# Fitting a nanobody to a PadR family regulator

An alanine-rich helix is an awkward surface to grip. Its methyl groups offer little relief and no side-chain hydrogen bonds, so a binder must fit closely against them while accommodating the larger, polar residues nearby. That is the problem posed by this site on a PadR family transcriptional regulator from Actinotalea.

Target sequence, possibly a single domain: MGLADTSESLQRALLPVATLRLVAHAPQHGYALIAALRAAGFTKAQGGTLYPLLRAMEEDGLVASRWEVPATGPARKVFEATSRGLARSAADEDTIEESLRTVRRLGAPGGSTT

Starting nanobody: EVQLLESGGGLVQPGGSLRLSCAASGRISSIYLLAWFRQAPGKERELVSEIYRNGEINYADSVKGRFTISRDNSKNTLYLQMNSLKPEDTAVYYCNAVRIRGLLGSEYWGQGTLVTVSS

Computed backbone of the complex, before any changes:
């Protein structure tokens, strides 16, 4: 058995961060959010994964939901970030940047073997 | 702006068939994702089937093997062929389209068409 594919592992680990970032950017309908994540390259985004994640985020106070009634069609649930969600999204971004810096430092040119 | 209009619903006996149509006002070939949802009385709306612009298709487990989603870009229409219908398939069926612009998906819904499966 080898290591899991890095791209797939990163997508799985980053899916919650990406979800929160999109919701923090603008209010999102859940189905449209799935489509936006897939179009951006998160090919494992799907209802069976994303709705439990959104529910957990709502329970943790990171997002809130409300019902929206469009001009046609059924009512739909809209998710938007709370103040705690905005703060968490910013913290997640900082964590990712520092992790990347750490990886780069380990492989920087001129690194010594001791 | 995308407008969607469903048709083809009605009353059918168990074991029967229906074909739903959804006419779109815009080019469906440019729509990222087209789907059928349904909502039974007293239940939450659920995804029935979806078709992506790249041709990928998914079905809810409850309808696999009985329902077939398709689209005809020349007629600008999405279809749902429903065979071997069961009373549990009774619901209002909704057409849905998602257009992607940058990081945002815009959703469009039809008004729904009622399917009743009853003896």
């Amino acid at each position: 058995m080898g290591l899991a594919d890095t791209s797939e592992s990163l997508q799985r680990a980053l899916l919650p961060v990406a979800t929160l970032r999109l919701v923090a950017h603008a209010p999102q309908h859940g189905y449209a959010l799935i489509a936006a994540l897939r179009a951006a390259g998160f090919t494992k985004a799907q209802g069976g994964t994303l709705y439990p994640l959104l529910r957990a985020m709502e329970e943790d106070g990171l997002v809130a939901s409300r019902w929206e009634v469009p001009a046609t069609g059924p009512a739909r649930k809209v998710f938007e970030a709370t103040s705690r969600g905005l703060a968490r999204s910013a913290a997640d971004e900082d964590t990712i940047e520092e992790s990347l810096r750490t990886v780069r430092r380990l492989g920087a040119p001129g690194g010594s073997t001791t | 702006e995308v407008q969607l209009l469903e048709s083809g619903g009605g009353l059918v006996q168990p074991g029967g068939s229906l074909r739903l149509s959804c006419a779109a006002s815009g080019r469906i070939s440019s729509i990222y994702l087209l789907a059928w949802f349904r909502q039974a009385p007293g239940k939450e709306r659920e995804l029935v089937s979806e078709i992506y612009r790249n041709g990928e298709i998914n079905y809810a487990d409850s309808v696999k093997g009985r329902f077939t989603i398709s689209r005809d870009n020349s007629k600008n229409t999405l279809y749902l062929q429903m065979n071997s219908l069961k009373p549990e398939d009774t619901a209002v069926y909704y057409c849905n389209a998602v257009r992607i612009r940058g990081l945002l998906g815009s959703e469009y819904w039809g008004q729904g068409t009622l399917v009743t499966v009853s003896s």

Residues are numbered sequentially along each chain, without an antibody numbering scheme. Every structure, gain, loss and tie described here is a computational estimate, not a measurement.

At the outset, the nanobody's CDR1 and CDR3 loops cover the target's Ala32, Ala35, Ala36 and Ala39. Several binder side chains surround the target's Tyr31, CDR2 meets its Arg38, and the framework rests against its Pro74. Each design is built on the current lead, the best sequence so far, and compared with it.

## The helix face and Arg38

If Tyr32Arg is tested, it is expected to come out behind the current lead, here the starting nanobody. The binder's Tyr32, in CDR1, lies against the target's Ala35 and Ala39. With arginine, no reliable bound arrangement emerges. A plausible reason is that methyl groups cannot compensate a charge, and the target's nearby Arg38 may repel it. Tyrosine stays.

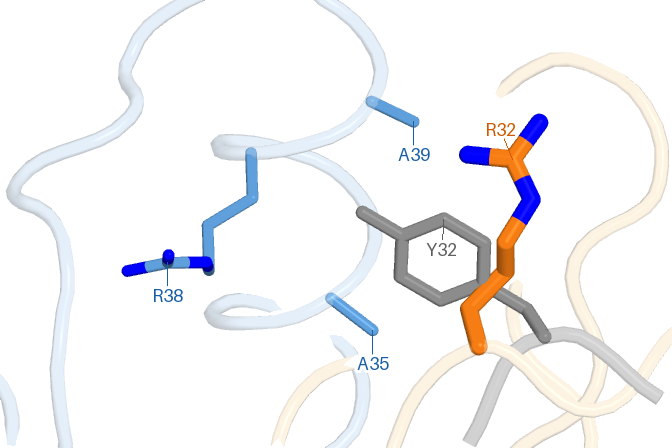
Tyr32Arg beside the target's Ala35, Arg38 and Ala39, with the old side chain in gray, the new one in orange and target residues in blue. Throughout, dashed lines are the polar contacts of just the one model drawn; a bond that most other predictions lack is treated as absent in the text.

Binding-wise, the Tyr52Trp variant is predicted to be improved. In CDR2, Tyr52 both presses against the target's Arg38 and hydrogen-bonds to it. Tryptophan gives up that bond but keeps the packing and also reaches Ala35, suggesting that a broader ring is worth more here than a hydroxyl. Elsewhere, CDR3 gains contact with the target's Gln28 and Trp109 with its Gly73, while the framework's Leu47 and Tyr94 lose touch. This design becomes the lead.

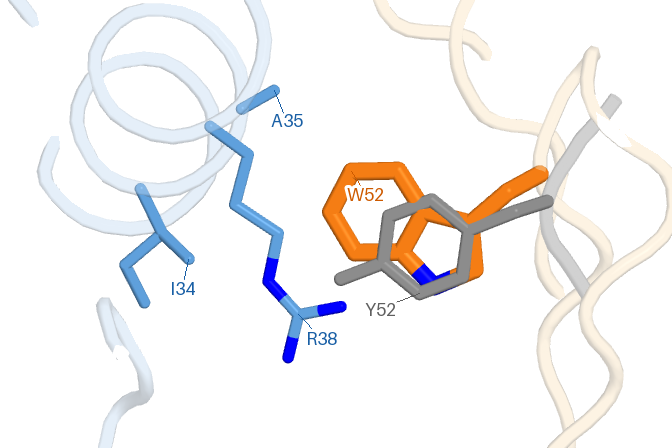
Tyr52Trp with the target's Ile34, Ala35 and Arg38.

## CDR3 and the surface around Gln28

Versus the current lead, the Gly102Asn variant is probably an equally good binder in the models. Neither residue makes lasting contact from this CDR3 position. The neighboring Leu103 leaves the target's Leu22, His25 and Gln28 for Ala40, and Leu47 returns to its Tyr31. These shifts may simply cancel, and the lead keeps glycine.

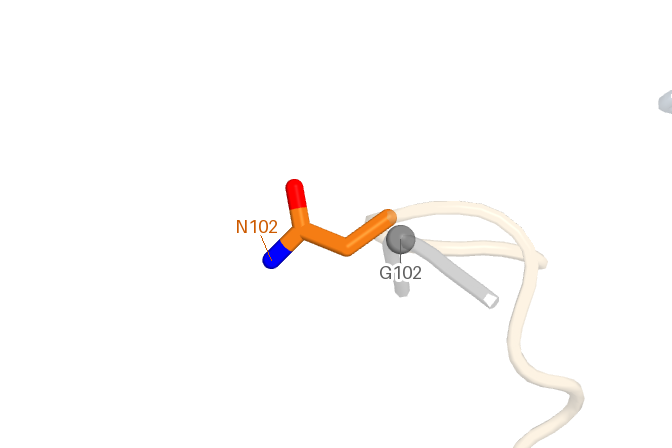
Gly102Asn, with no target residue close enough to be drawn.

With Gly105Arg, the modelled complex seems far more loosely bound. The binder's Gly105 hydrogen-bonds through its backbone to the target's Gln28, whereas the arginine variant finds no convincing way to dock. Glycine permits close approach and unusual backbone angles, and a long side chain may spoil either. The swap is dropped.

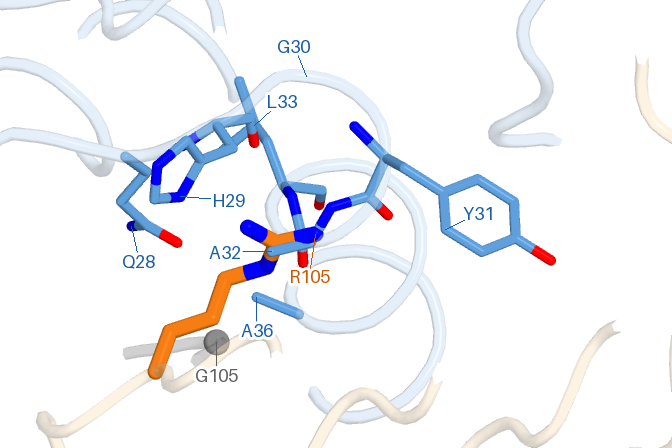
Gly105Arg laid onto the earlier design's pose, among target residues including Gln28, His29, Tyr31 and Ala32.

Next comes Leu103His, and predicted binding improves. The binder's Leu103 sits against the target's Leu22 and His25, with a backbone hydrogen bond to Gln28. Histidine only grazes Leu22 and Ala36. Leu47 and Tyr94 regain their framework contacts, but Leu104 slips off the target's Gln28 and Trp109 off its Gly73. The contacts do not readily explain the gain. His103 joins the lead.

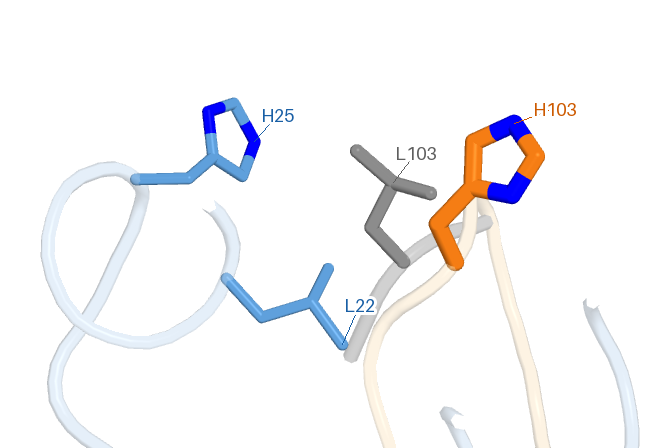
Leu103His near the target's Leu22 and His25.

## Around Tyr31 and the alanines

For the Tyr32Phe + Ala35Asn + Glu50Ser + Glu56Pro variant, the interface is computed to bind far worse. In the lead, the binder's Tyr32 covers the target's Ala35 and Ala39 and hydrogen-bonds to the Ala39 backbone. The binder's own Ala35 touches the target's Tyr31, Glu50 hydrogen-bonds to that tyrosine, and Glu56 forms a salt bridge with Arg38.

The variant has no dependable docked structure. Removing both acids and crowding Tyr31 with asparagine could each be costly, but no single swap can be blamed. None is kept.

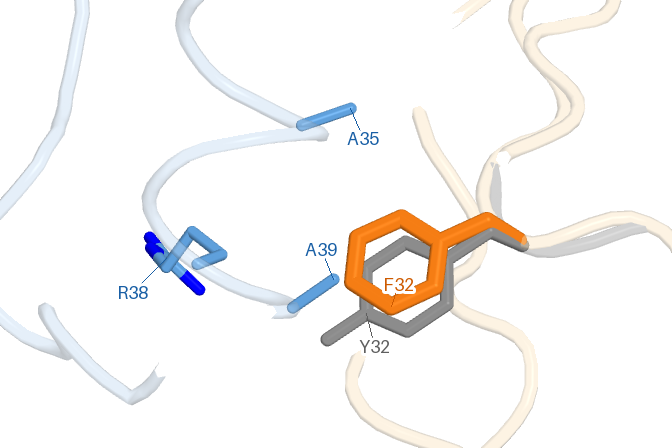
Tyr32Phe laid onto the earlier design's pose, beside the target's Ala35, Arg38 and Ala39.

If Tyr32Ile + Val98Ile + Ile100Val + Leu104Val is tested, it is predicted to finish ahead of the current lead. Ile32 still covers the target's Ala35 and Ala39, without tyrosine's hydrogen bond. In CDR3, Ile98 keeps the target's Tyr31 and Ala35 but loses Ala32, while Val100 spans the same alanines as its predecessor. Position 104 moves from the target's His25 and Ala26 to Gln28.

Trp52 now reaches the target's Ile34, Gly102 bonds to its His25, and His103 settles onto its Leu22, although the binder's Ala35, Arg45 and Leu47 give up contacts. Compact, branched side chains may let the loops seat better on the shallow helix. The credit belongs to the group, which is carried forward whole.

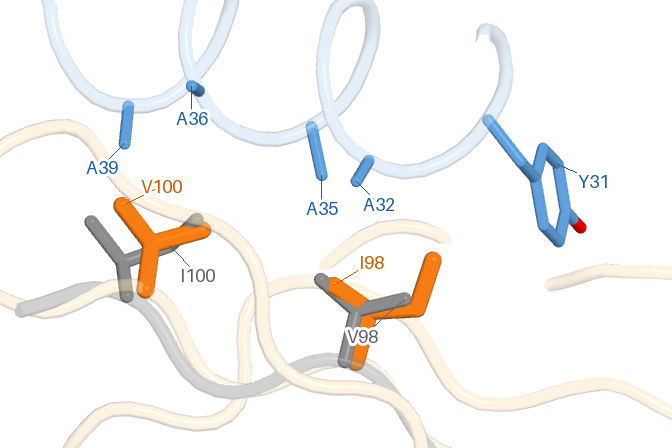
Ile100Val and Val98Ile with the target's Tyr31, Ala32, Ala35, Ala36 and Ala39.

Binding-wise, the Ile31Leu variant is essentially unchanged in the prediction. Although it adjoins the binder's Ile32, this CDR1 position has no persistent contact with either side chain, so the change in branching probably goes unnoticed by the target. Ile31 remains.

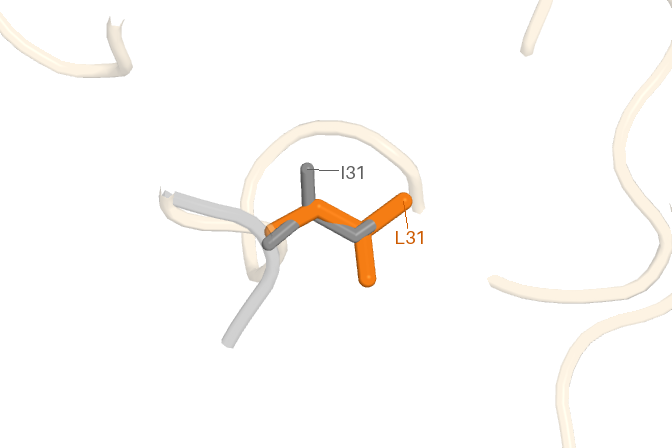
Ile31Leu, with no target residue within drawing range.

Versus the current lead, Ile32Leu + Glu56Ile + Asn96Phe + Gly102Asn is predicted to be much the weaker binder. Leu32 holds the target's Ala39 but lets go of Ala35. Ile56 makes no lasting contact, so the salt bridge to Arg38 disappears. In CDR3, Phe96 packs against the target's Tyr31, which asparagine only brushed, and Asn102 preserves the backbone bond to His25.

The lost charge pair is a reasonable suspect, since both designs that remove Glu56 fare badly, but neither isolates it. The added aromatic contact does not rescue this combination, and the lead stands.

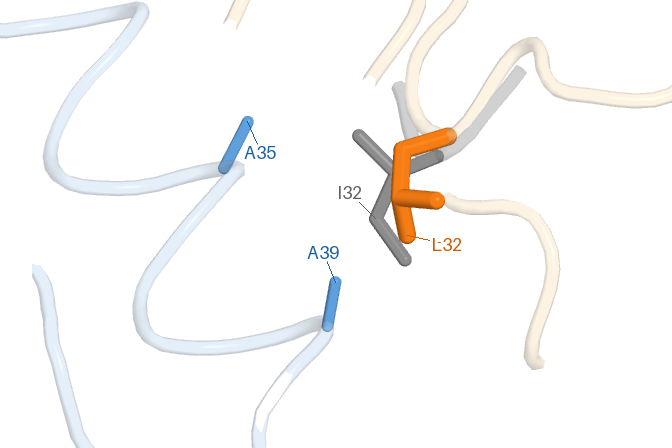
Ile32Leu beside the target's Ala35 and Ala39.

With Arg53Lys, the modelled complex seems just as tightly bound. Neither side chain engages the target steadily from this CDR2 position, and the positive charge is conserved, which likely accounts for the tie. Arginine is retained.

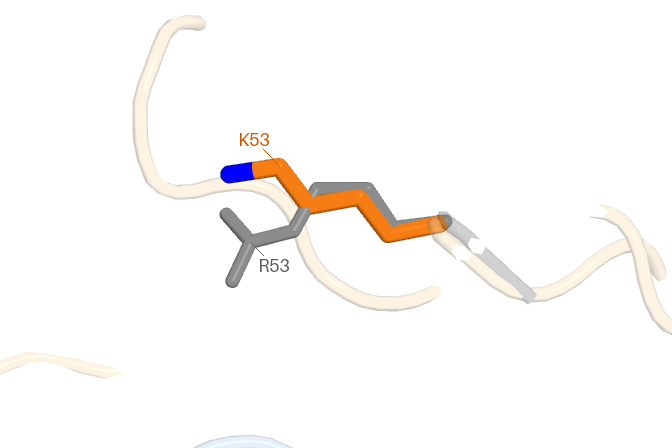
Arg53Lys, with no target residue near enough to show.

The next swap is Leu33Val, for which computed binding improves. Both CDR1 side chains rest against the target's Tyr31, but with valine, the binder's Trp52 reaches that ring too. The shorter residue may make room for the tryptophan, illustrating how trimming one side chain can help another pack. Val33 enters the lead.

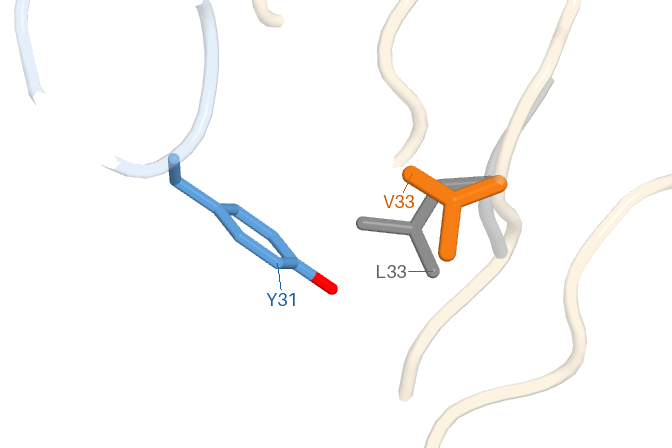
Leu33Val against the target's Tyr31.

## The CDR3 tip and the edge of CDR2

For the His103Phe variant, the interface is expected to bind no differently. Both rings lie on the target's Leu22, and both residues bond to Gln28 through the backbone. Histidine's ring nitrogens therefore appear dispensable, though phenylalanine offers no reason to replace it.

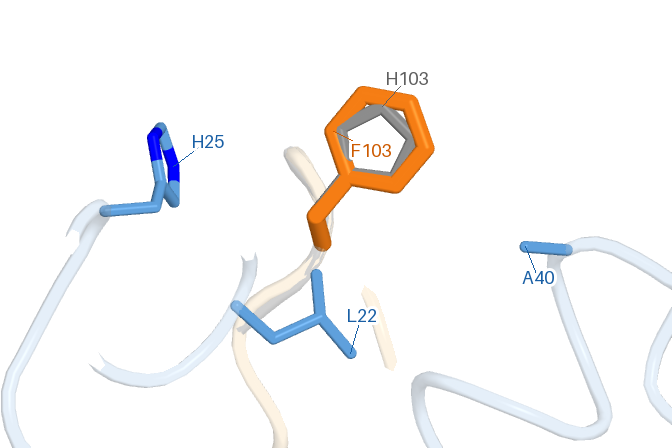
His103Phe with the target's Leu22, His25 and Ala40.

If Gly102Asn is tested alone on this lead, it should draw level, according to the prediction. Position 102 now hydrogen-bonds to the target's His25, and asparagine can supply the same backbone bond as glycine. This also makes it an unlikely sole cause of the drop in the combination that included it. Glycine stays.

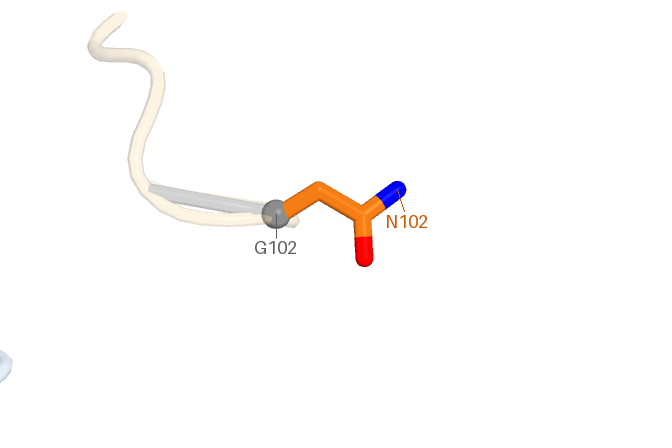
Gly102Asn, with no target residue drawn because none is close enough.

Binding-wise, Asn58Asp is modelled as about unchanged. Neither the amide nor the acid holds a contact from this part of CDR2, so the new charge apparently finds no partner. The swap is not adopted.

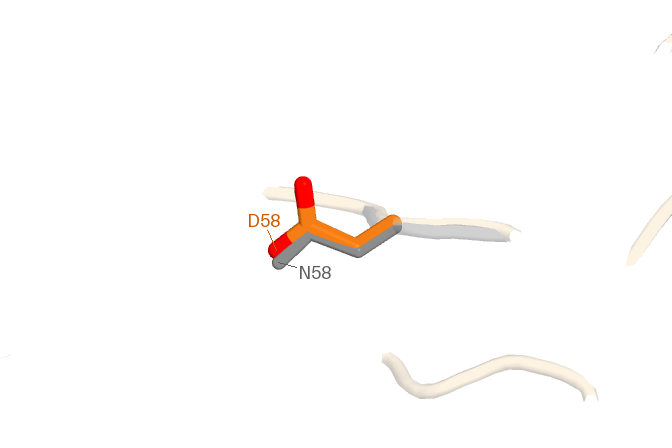
Asn58Asp, with no target residue close enough to appear.

Versus the current lead, the Asn54Asp variant is probably an equally good binder, as computed. The binder's Asn54 skims the target's Arg38 and Thr43, whereas aspartate forms a salt bridge with Arg38. That arginine already has Glu56 as a partner, and the cost of stripping water from another acid may offset the attraction. Asn54 remains.

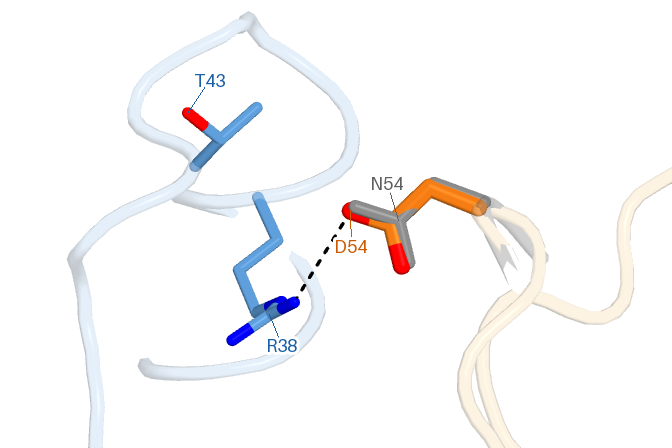
Asn54Asp near the target's Arg38 and Thr43.

With Gly102Ser, the predicted complex seems about as tightly bound as before. Serine, like asparagine, preserves the backbone bond to the target's His25, suggesting that a small polar side chain is tolerated here but adds little. The lead is unaltered.

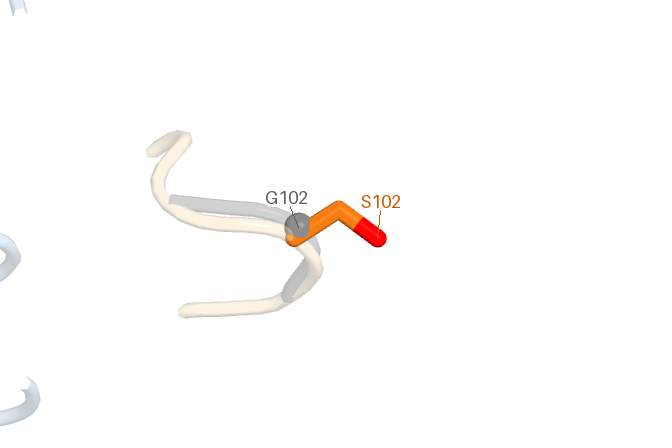
Gly102Ser, with no target residue in drawing range.

## What the target wants from a binder

The best design carries Tyr32Ile + Leu33Val + Tyr52Trp + Val98Ile + Ile100Val + Leu103His + Leu104Val. It is predicted to bind far better than the starting nanobody, through a confidently modelled interface.

Final sequence: EVQLLESGGGLVQPGGSLRLSCAASGRISSIIVLAWFRQAPGKERELVSEIWRNGEINYADSVKGRFTISRDNSKNTLYLQMNSLKPEDTAVYYCNAIRVRGHVGSEYWGQGTLVTVSS

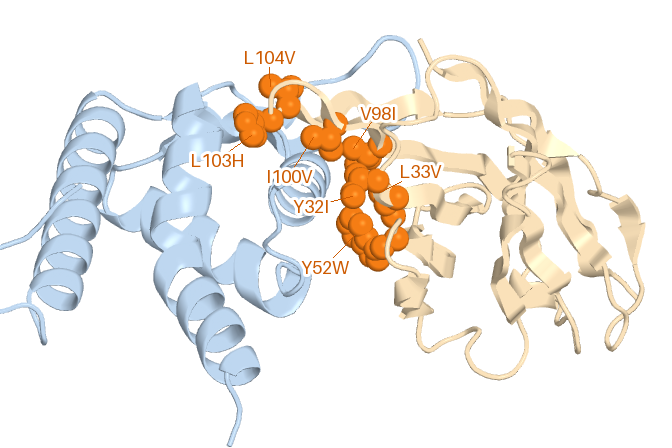
The whole final complex, with the target in pale blue, the binder in pale orange and side chains that differ from the start as orange spheres.

The predictions favor compact, branched hydrophobic residues at binder positions 32, 98 and 100 over the target's alanines, with valine at 104, although these were adopted only as a set. Around the target's Tyr31, they favor a short Val33 and a broad Trp52, alongside the retained Phe37 and hydrogen-bonding Glu50. Trp52 also covers the target's Arg38, whose charge is met by Glu56.

In CDR3, the models favor a ring at 103 against the target's Leu22 and glycine at 105, with backbone bonds to its His25 and Gln28. The binder's Glu107 engages the target's His29 and Arg76, while Arg45 and Trp109 rest on Pro74, though none of these three was varied.

The predictions argue against arginine at 32 or 105 and, less directly, against giving up the acids at 50 and 56. The swaps tried at 31, 53, 54, 58 and 102 bring no expected gain, even when one adds a salt bridge.